Researcher: The target is the N-terminal domain-containing protein L of the azaphilone pigments biosynthesis cluster, from Nectriaceae, possibly just one domain of it: MSDPLSVTASVVGIVGALLHGSKRLYKFIDSLQNAPKDIAALSTDLRAFYEILAHLTNIQDRLSSHLDLCVSLKAPLKNCLNVFDEFTTLLQGFTQTSRDGTIQVRVWKQMAWAFKDKEIQLFRDTITTYKISLDIALSAITL

The starting design is an 87-residue minibinder: SREERRRRLVKRLRRYLRERADEFRKYLRKIRGSSSGSSRRSRLEAAAASNLIALLKAVARRHPELAEVSRDMVDEMEEAVKEALRG

In silico complex, binder last:
Amino acid sequence: MSDPLSVTASVVGIVGALLHGSKRLYKFIDSLQNAPKDIAALSTDLRAFYEILAHLTNIQDRLSSHLDLCVSLKAPLKNCLNVFDEFTTLLQGFTQTSRDGTIQVRVWKQMAWAFKDKEIQLFRDTITTYKISLDIALSAITL
Amino acid sequence: SREERRRRLVKRLRRYLRERADEFRKYLRKIRGSSSGSSRRSRLEAAAASNLIALLKAVARRHPELAEVSRDMVDEMEEAVKEALRG
């Protein structure tokens, strides 16, 4: 078993990274013009995820008294962060930034979006599973 | 009283977990549909499910009042993950 302080610190760090990554991603998605309906729905999913992460951050001092939950959360959170990073890179590959800062999906990208709908839905499903995990953990900590 | 507050909280958490279980059952059906086990999608979904299994077991150990709901979900998830990974 890893050192209790090390495990807690790892979880807090990964939650912080996910918190910032989630916000950056939904703001990025919100800035996209002509986004398909599934992308707009993803922004809603990410906001809900962000709020759960924010709640965990607000009660992070309680994590040290719930070491078994921290141990159970570390791998899922790290895997979730890896999924976030991969999806962000994938999504950015389909967008362009204008000189005025507006981020656009170009015409050729409508065909690419259809091809990549599988990746969008995979990410939404994955976020849903991790959201469920964090909801459960948050509820258990606040008992 | 503390016991009354705890009872209300447990009841709320049971309802919450049951609602999340319905969403998760949809996810399990997707895992079973990926019988090859070799697709990137199937592996990512199985990994996410395995992580949730570990969390539910930890919740059941810490909060026995949630154990029945957690156990039912764990059993269903473990079967689905085994099927997805066998390919």
């Amino acid at each position: 078993m890893s050192d209790p302080l090390s495990v807690t610190a790892s979880v807090v760090g990964i939650v912080g990274a996910l918190l910032h990554g989630s916000k950056r991603l939904y703001k990025f998605i919100d800035s996209l013009q002509n986004a398909p309906k599934d992308i707009a729905a993803l922004s809603t999913d990410l906001r809900a995820f962000y709020e759960i992460l924010a709640h965990l951050t607000n009660i992070q001092d309680r994590l040290s008294s719930h070491l078994d939950l921290c141990v159970s959360l570390k791998a899922p959170l790290k895997n979730c962060l890896n999924v976030f990073d991969e999806f962000t890179t994938l999504l950015q590959g389909f967008t362009q930034t204008s000189r005025d800062g507006t981020i656009q999906v170009r015409v050729w990208k409508q065909m690419a979006w259809a091809f990549k709908d599988k990746e969008i839905q995979l990410f939404r499903d994955t976020i849903t599973t991790y959201k469920i995990s964090l909801d459960i953990a948050l509820s258990a900590i606040t008992l | 009283s503390r016991e009354e507050r705890r009872r209300r909280l447990v009841k709320r958490l049971r309802r919450y977990l049951r609602e999340r279980a319905d969403e998760f059952r949809k996810y399990l059906r997707k895992i079973r549909g990926s019988s090859s086990g070799s697709s990137r999608r199937s592996r990512l979904e199985a990994a996410a499910a395995s992580n949730l299994i570990a969390l539910l077991k930890a919740v059941a150990r810490r909060h026995p009042e949630l154990a029945e709901v957690s156990r039912d979900m764990v059993d269903e998830m473990e079967e689905a993950v085994k099927e997805a990974l066998r390919g």

Where does it sit?

Modeller: Its first two helices lie against a mostly helical surface, running from the target's charged Glu119 and Asp125, past Tyr130, to the hydrophobic Ile136, Ala140 and Leu143. All structures and binding outcomes here are computed, not measured.

Researcher: The first trial puts R20Q and Y27F into the binder's first helix. Does it lose affinity?

Modeller: Yes, predicted affinity falls. Gln cannot keep Arg20's salt bridge to the target's Asp135, and Phe removes the hydroxyl from Tyr27, which lay against the target's Asp125 and Thr129. No reliable pose emerges to show which matters.

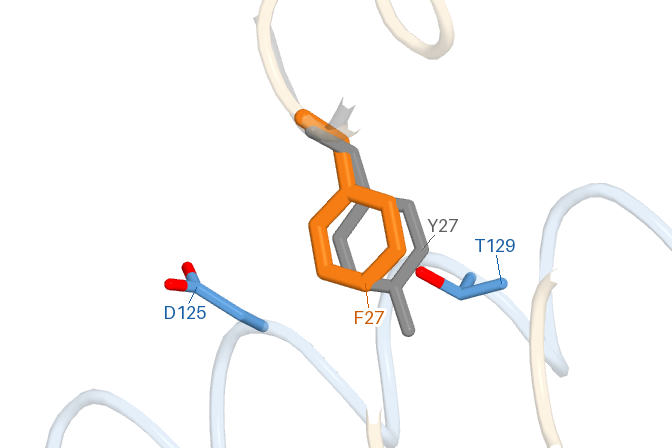
Y27F near the target's Asp125 and Thr129, with the old side chain gray, the new one orange and target residues blue. The close-ups each come from a single predicted structure, whose polar contacts are dashed; only those that persist from model to model count as bonds in the text.

Researcher: Do E23D in helix 1 and R62W in helix 2 impair binding?

Modeller: Yes, modelled binding is impaired, and the placement becomes uncertain. Glu23 only grazed the target, but Arg62 hydrogen-bonded to its His66 and Ser65 backbone, which a rigid tryptophan may struggle to do.

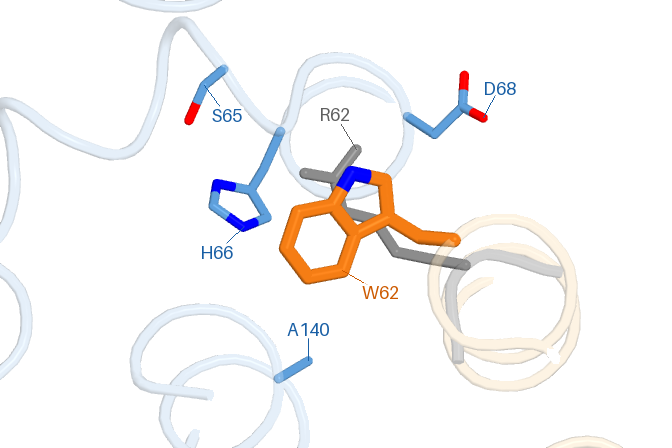
R62W with the target's Ser65, His66, Asp68 and Ala140.

Researcher: What is expected of A49S with L52I, both in helix 2?

Modeller: Probably diminished binding, with no dependable pose. Ala49 had no steady contact, while Leu52 rested on the target's Ser133. Both replacements favor helices less, which may contribute.

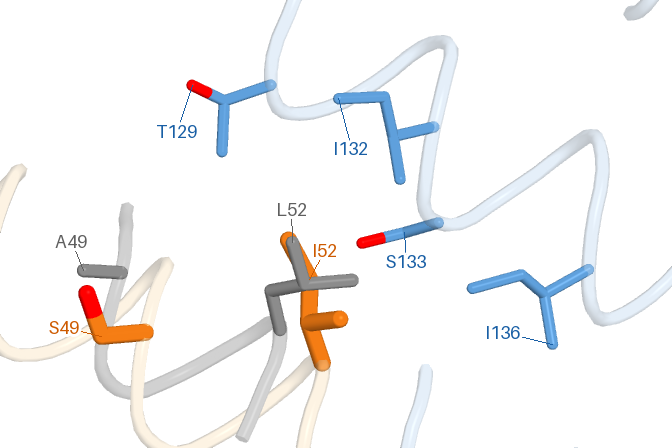
L52I and A49S with the target's Thr129, Ile132, Ser133 and Ile136.

Researcher: Will R41I in helix 2 and E65F in helix 3 strengthen engagement?

Modeller: No, predicted strength is about the same. Ile41 still touches the target's Leu122 but gives up arginine's bonds to Asp125 and the Lys118 backbone. Phe65 newly reaches the target's Leu143, perhaps compensating. Neither is kept.

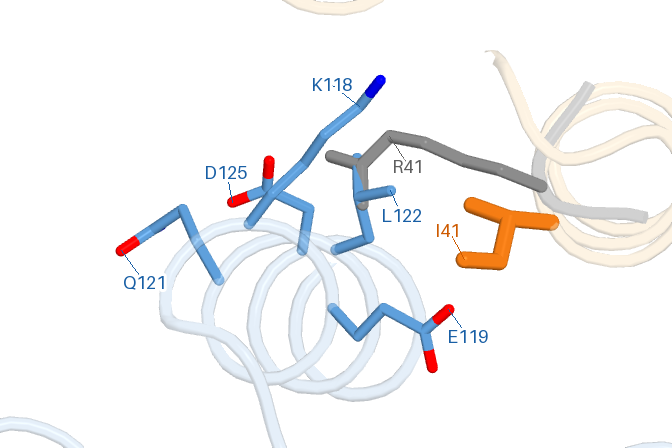
R41I with the target's Lys118, Glu119, Leu122 and Asp125.

Researcher: Is R62V with E65K bad news?

Modeller: Yes, predicted binding suffers, and no pose is trustworthy. Glu65 had no steady contact, whereas valine cannot supply Arg62's side-chain hydrogen bonds to the target's Ser65 and His66. That arginine again looks useful, though it never changes alone.

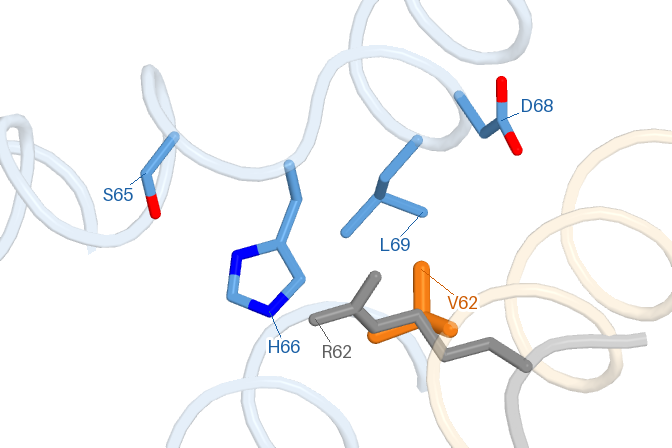
R62V with the target's Ser65, His66, Asp68 and Leu69.

Researcher: Are E45K and N51I, in helix 2, favorable or unfavorable?

Modeller: Unfavorable in the prediction, with the pose unresolved. Lys45 should relieve Glu45's repulsion from the target's Asp125, but isoleucine cannot make Asn51's hydrogen bond to the target's Tyr130, possibly the greater cost.

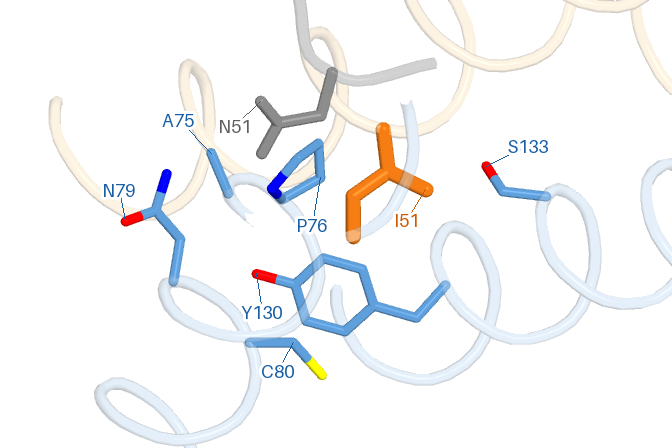
N51I with the target's Pro76, Asn79 and Tyr130.

Researcher: Does Y16H in helix 1, with N51E, cost affinity?

Modeller: No, predicted affinity rises, making this the best design so far. His16 keeps tyrosine's hydrogen bond to the target's Asp135. Glu51 retains the target's Pro76 and Tyr130 and adds a hydrogen bond to Asn79, plausibly through its longer reach. Either mutation could be responsible.

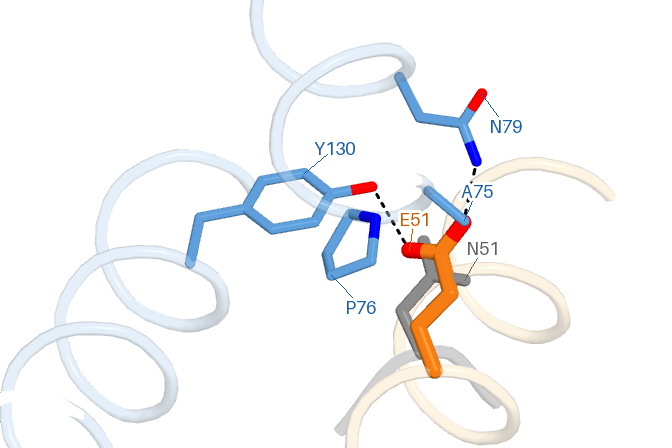
N51E with the target's Ala75, Pro76, Asn79 and Tyr130.

Researcher: Building on that, do R20Q and R41V impair binding?

Modeller: Yes, severely in the model, leaving no convincing pose. Arg20 has no steady contact in the best design so far, while Arg41 touches the target's Leu122 and pairs with Asp125. Losing Arg41 was tolerated earlier, so contacts don't fully explain this.

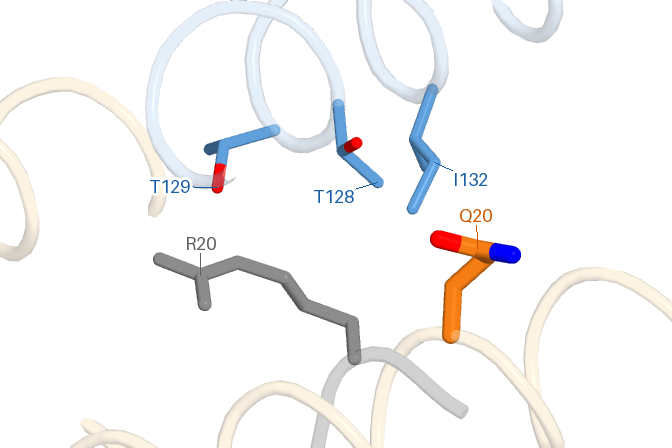
R20Q, laid onto the earlier pose, with the target's Thr128, Thr129 and Ile132.

Researcher: What is the outlook for H16L with A48P?

Modeller: Probably much weaker binding, without a reliable pose. Leucine forfeits His16's hydrogen bond to the target's Asp135. Proline may distort helix 2 just where Ala48 met the target's Thr129 and Tyr130.

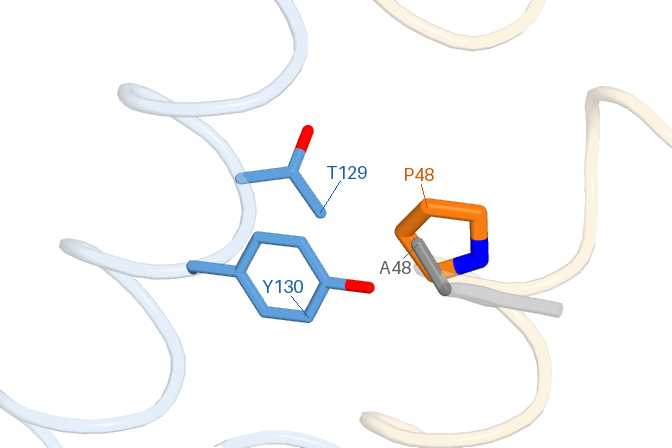
A48P with the target's Thr129 and Tyr130.

Researcher: Will R6K in helix 1 and R40D in helix 2 tighten binding?

Modeller: No, it is predicted to weaken. Position 6 has no steady contact either way. Arg40 paired with the target's Glu86 and Glu119, which would likely repel aspartate, and the neighboring Arg41 loses its bridge to the target's Asp125.

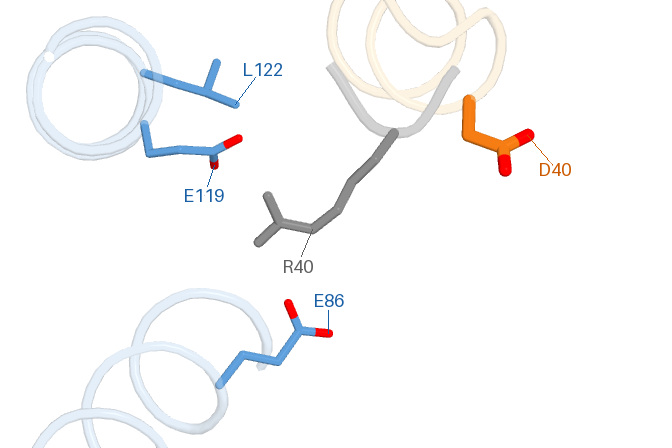
R40D with the target's Glu86, Glu119 and Leu122.

Researcher: Is L13M in helix 1, with V59I in helix 2, bad news?

Modeller: No, predicted binding rises greatly, and this becomes the best design so far. Leu13 had lost steady contact, but Met13 reaches the target's Ser139, Ala140 and Leu143. Ile59 keeps valine's contact with the target's Ala140 and adds Leu69. Both seem to fill this hydrophobic patch better.

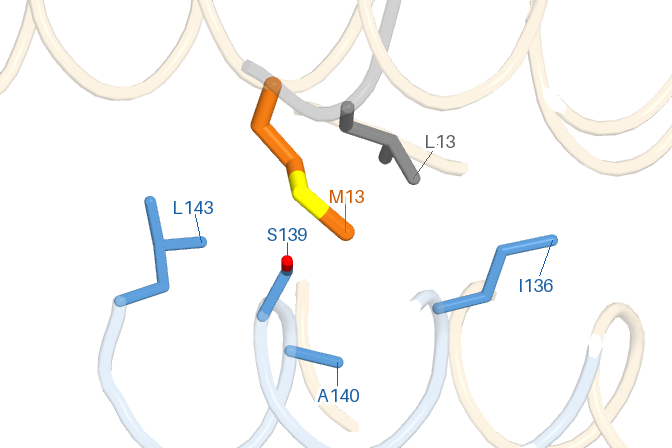
L13M, with the old binder laid onto the new pose, beside the target's Ile136, Ser139, Ala140 and Leu143.

Researcher: How do you rate F24M in helix 1 with R43A in helix 2?

Modeller: Strongly unfavorable, as computed. Met24 touches the target's Thr129 and Ile132 as phenylalanine did, and position 43 has no steady contact. Yet His16 and Arg41 lose their bonds to the target's Asp135 and Asp125, respectively. The ring may have braced the interface.

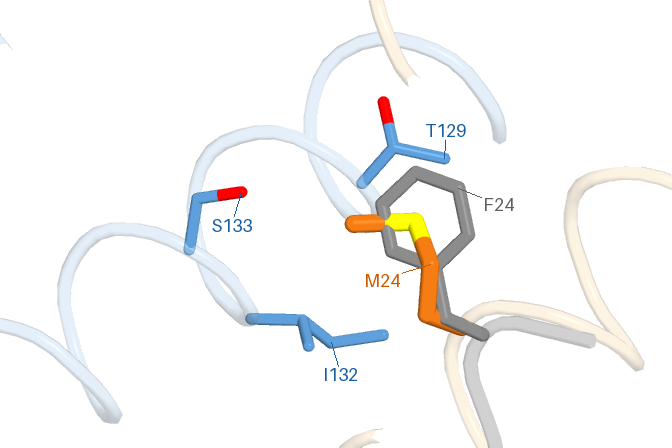
F24M with the target's Thr129, Ile132 and Ser133.

Researcher: Do A47R and A48L, in helix 2, lower affinity?

Modeller: No, modelled affinity improves, giving a new best design so far. Arg47 reaches the target's Asn79, where alanine made no steady contact, and Leu48 extends from the target's Tyr130 to Thr129. The added bulk seems to outweigh losses such as Arg41's bridge to the target's Asp125.

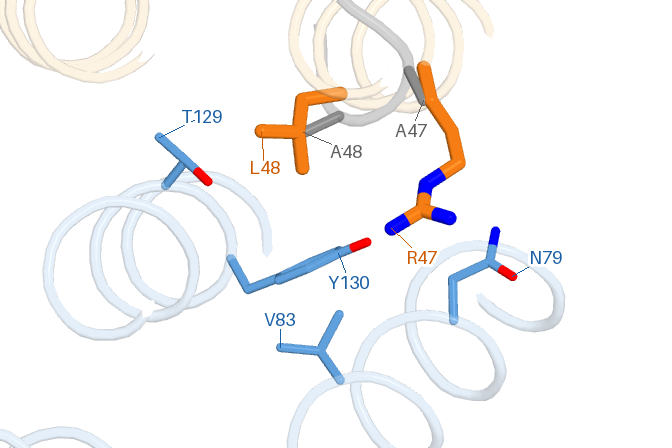
A48L and A47R with the target's Asn79, Val83, Thr129 and Tyr130.

Researcher: Do R20K and E23H, in helix 1, impair that design?

Modeller: No, predicted binding is about level, so they are not kept. Lys20 preserves arginine's contacts with the target's Ile132 and Ile136, and His23 meets Ile132 as glutamate did. A new salt bridge from Lys20 to the target's Asp135 brings no evident net gain.

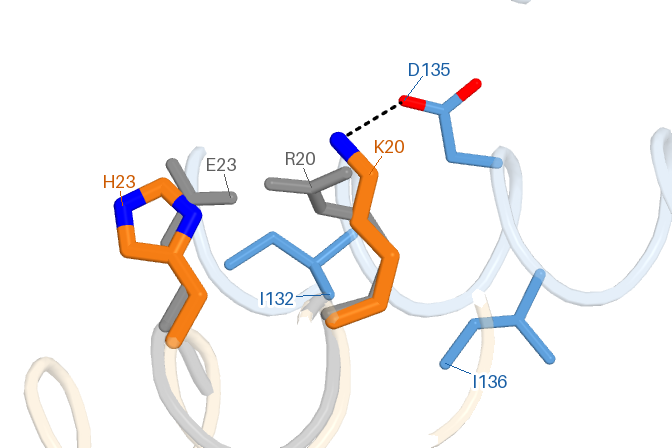
R20K and E23H with the target's Ile132, Asp135 and Ile136.

Researcher: What should we expect from M13L with A58L in helix 2?

Modeller: Probably far weaker binding. Leu13 only brushes the target's Ser139, abandoning Ala140 and Leu143, and His16's hydrogen bonds disappear. Leu58 meets the target's Asp68 and Leu69 just as alanine did. This suggests methionine's reach matters, though Leu58 could also crowd the site.

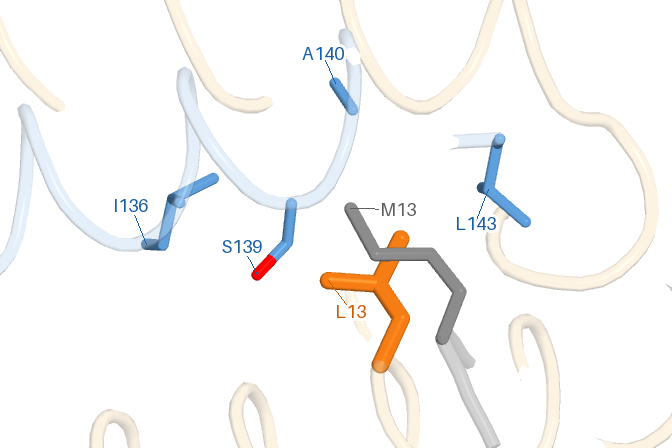
M13L with the target's Ile136, Ser139, Ala140 and Leu143.

Researcher: Will E23I with R47A engage the target more strongly?

Modeller: No, much less strongly in the prediction. Ala47 loses arginine's contact with the target's Asn79, and position 23 moves from the target's Ile132 to Asp125 and Thr128. The binder shifts and Met13 leaves its patch, perhaps explaining the size of the drop.

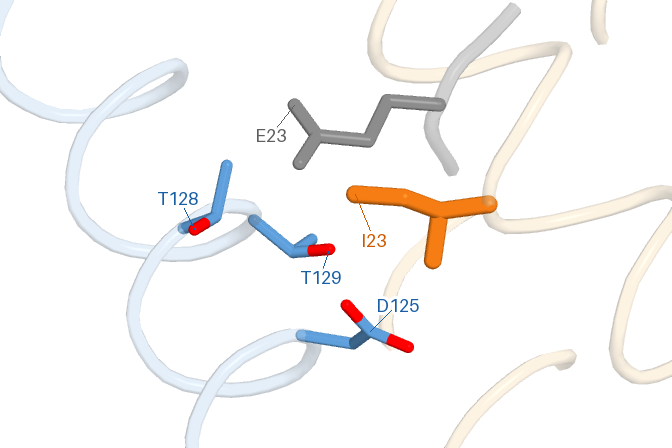
E23I, with the old binder laid onto the new pose, beside the target's Asp125, Thr128 and Thr129.

Researcher: Is L48F with E51N bad news?

Modeller: Yes, predicted binding suffers badly. Phe48 trades the target's Tyr130 for Ile132, and Asn51 keeps the target's Pro76 but loses the hydrogen bonds to Asn79 and Tyr130. His16's bonds go too. The ring may be too bulky, or asparagine too short.

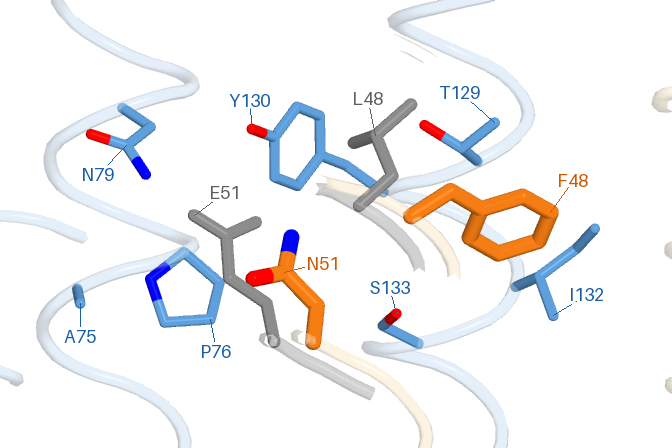
E51N and L48F with target residues including Pro76, Asn79, Tyr130 and Ile132.

Researcher: Which design is best overall?

Modeller: The one carrying L13M, Y16H, A47R, A48L, N51E and V59I. It has a confident modelled interface and is predicted to bind far better than the start: SREERRRRLVKRMRRHLRERADEFRKYLRKIRGSSSGSSRRSRLEARLASELIALLKAIARRHPELAEVSRDMVDEMEEAVKEALRG

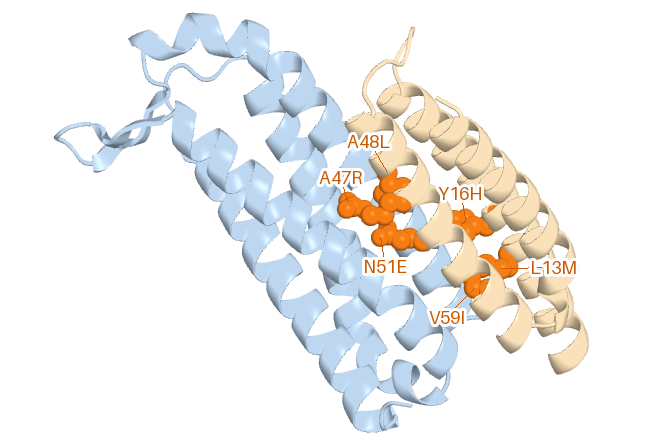
The final complex, with the target pale blue, the binder pale orange and side chains that differ from the start as orange spheres.

Researcher: So what does this target want?

Modeller: The predictions favor well-fitted hydrophobic side chains on the binder: Met13 and Ile59 around the target's Ala140, and Phe24 and Leu48 by its Thr129. They also favor polar partners: His16 for the target's Asp135 and Ser139, Glu51 for its Asn79 and Tyr130, and long, positive side chains at 40, 47 and 62, facing its Glu119, Asn79 and Ser65 backbone.

They disfavor an acid at 40, proline or phenylalanine at 48, glutamine at 20, methionine at 24, and hydrophobic replacements for the hydrogen-bonding residues at 16, 51 and 62. Every mutation comes paired with another, so each preference remains an inference.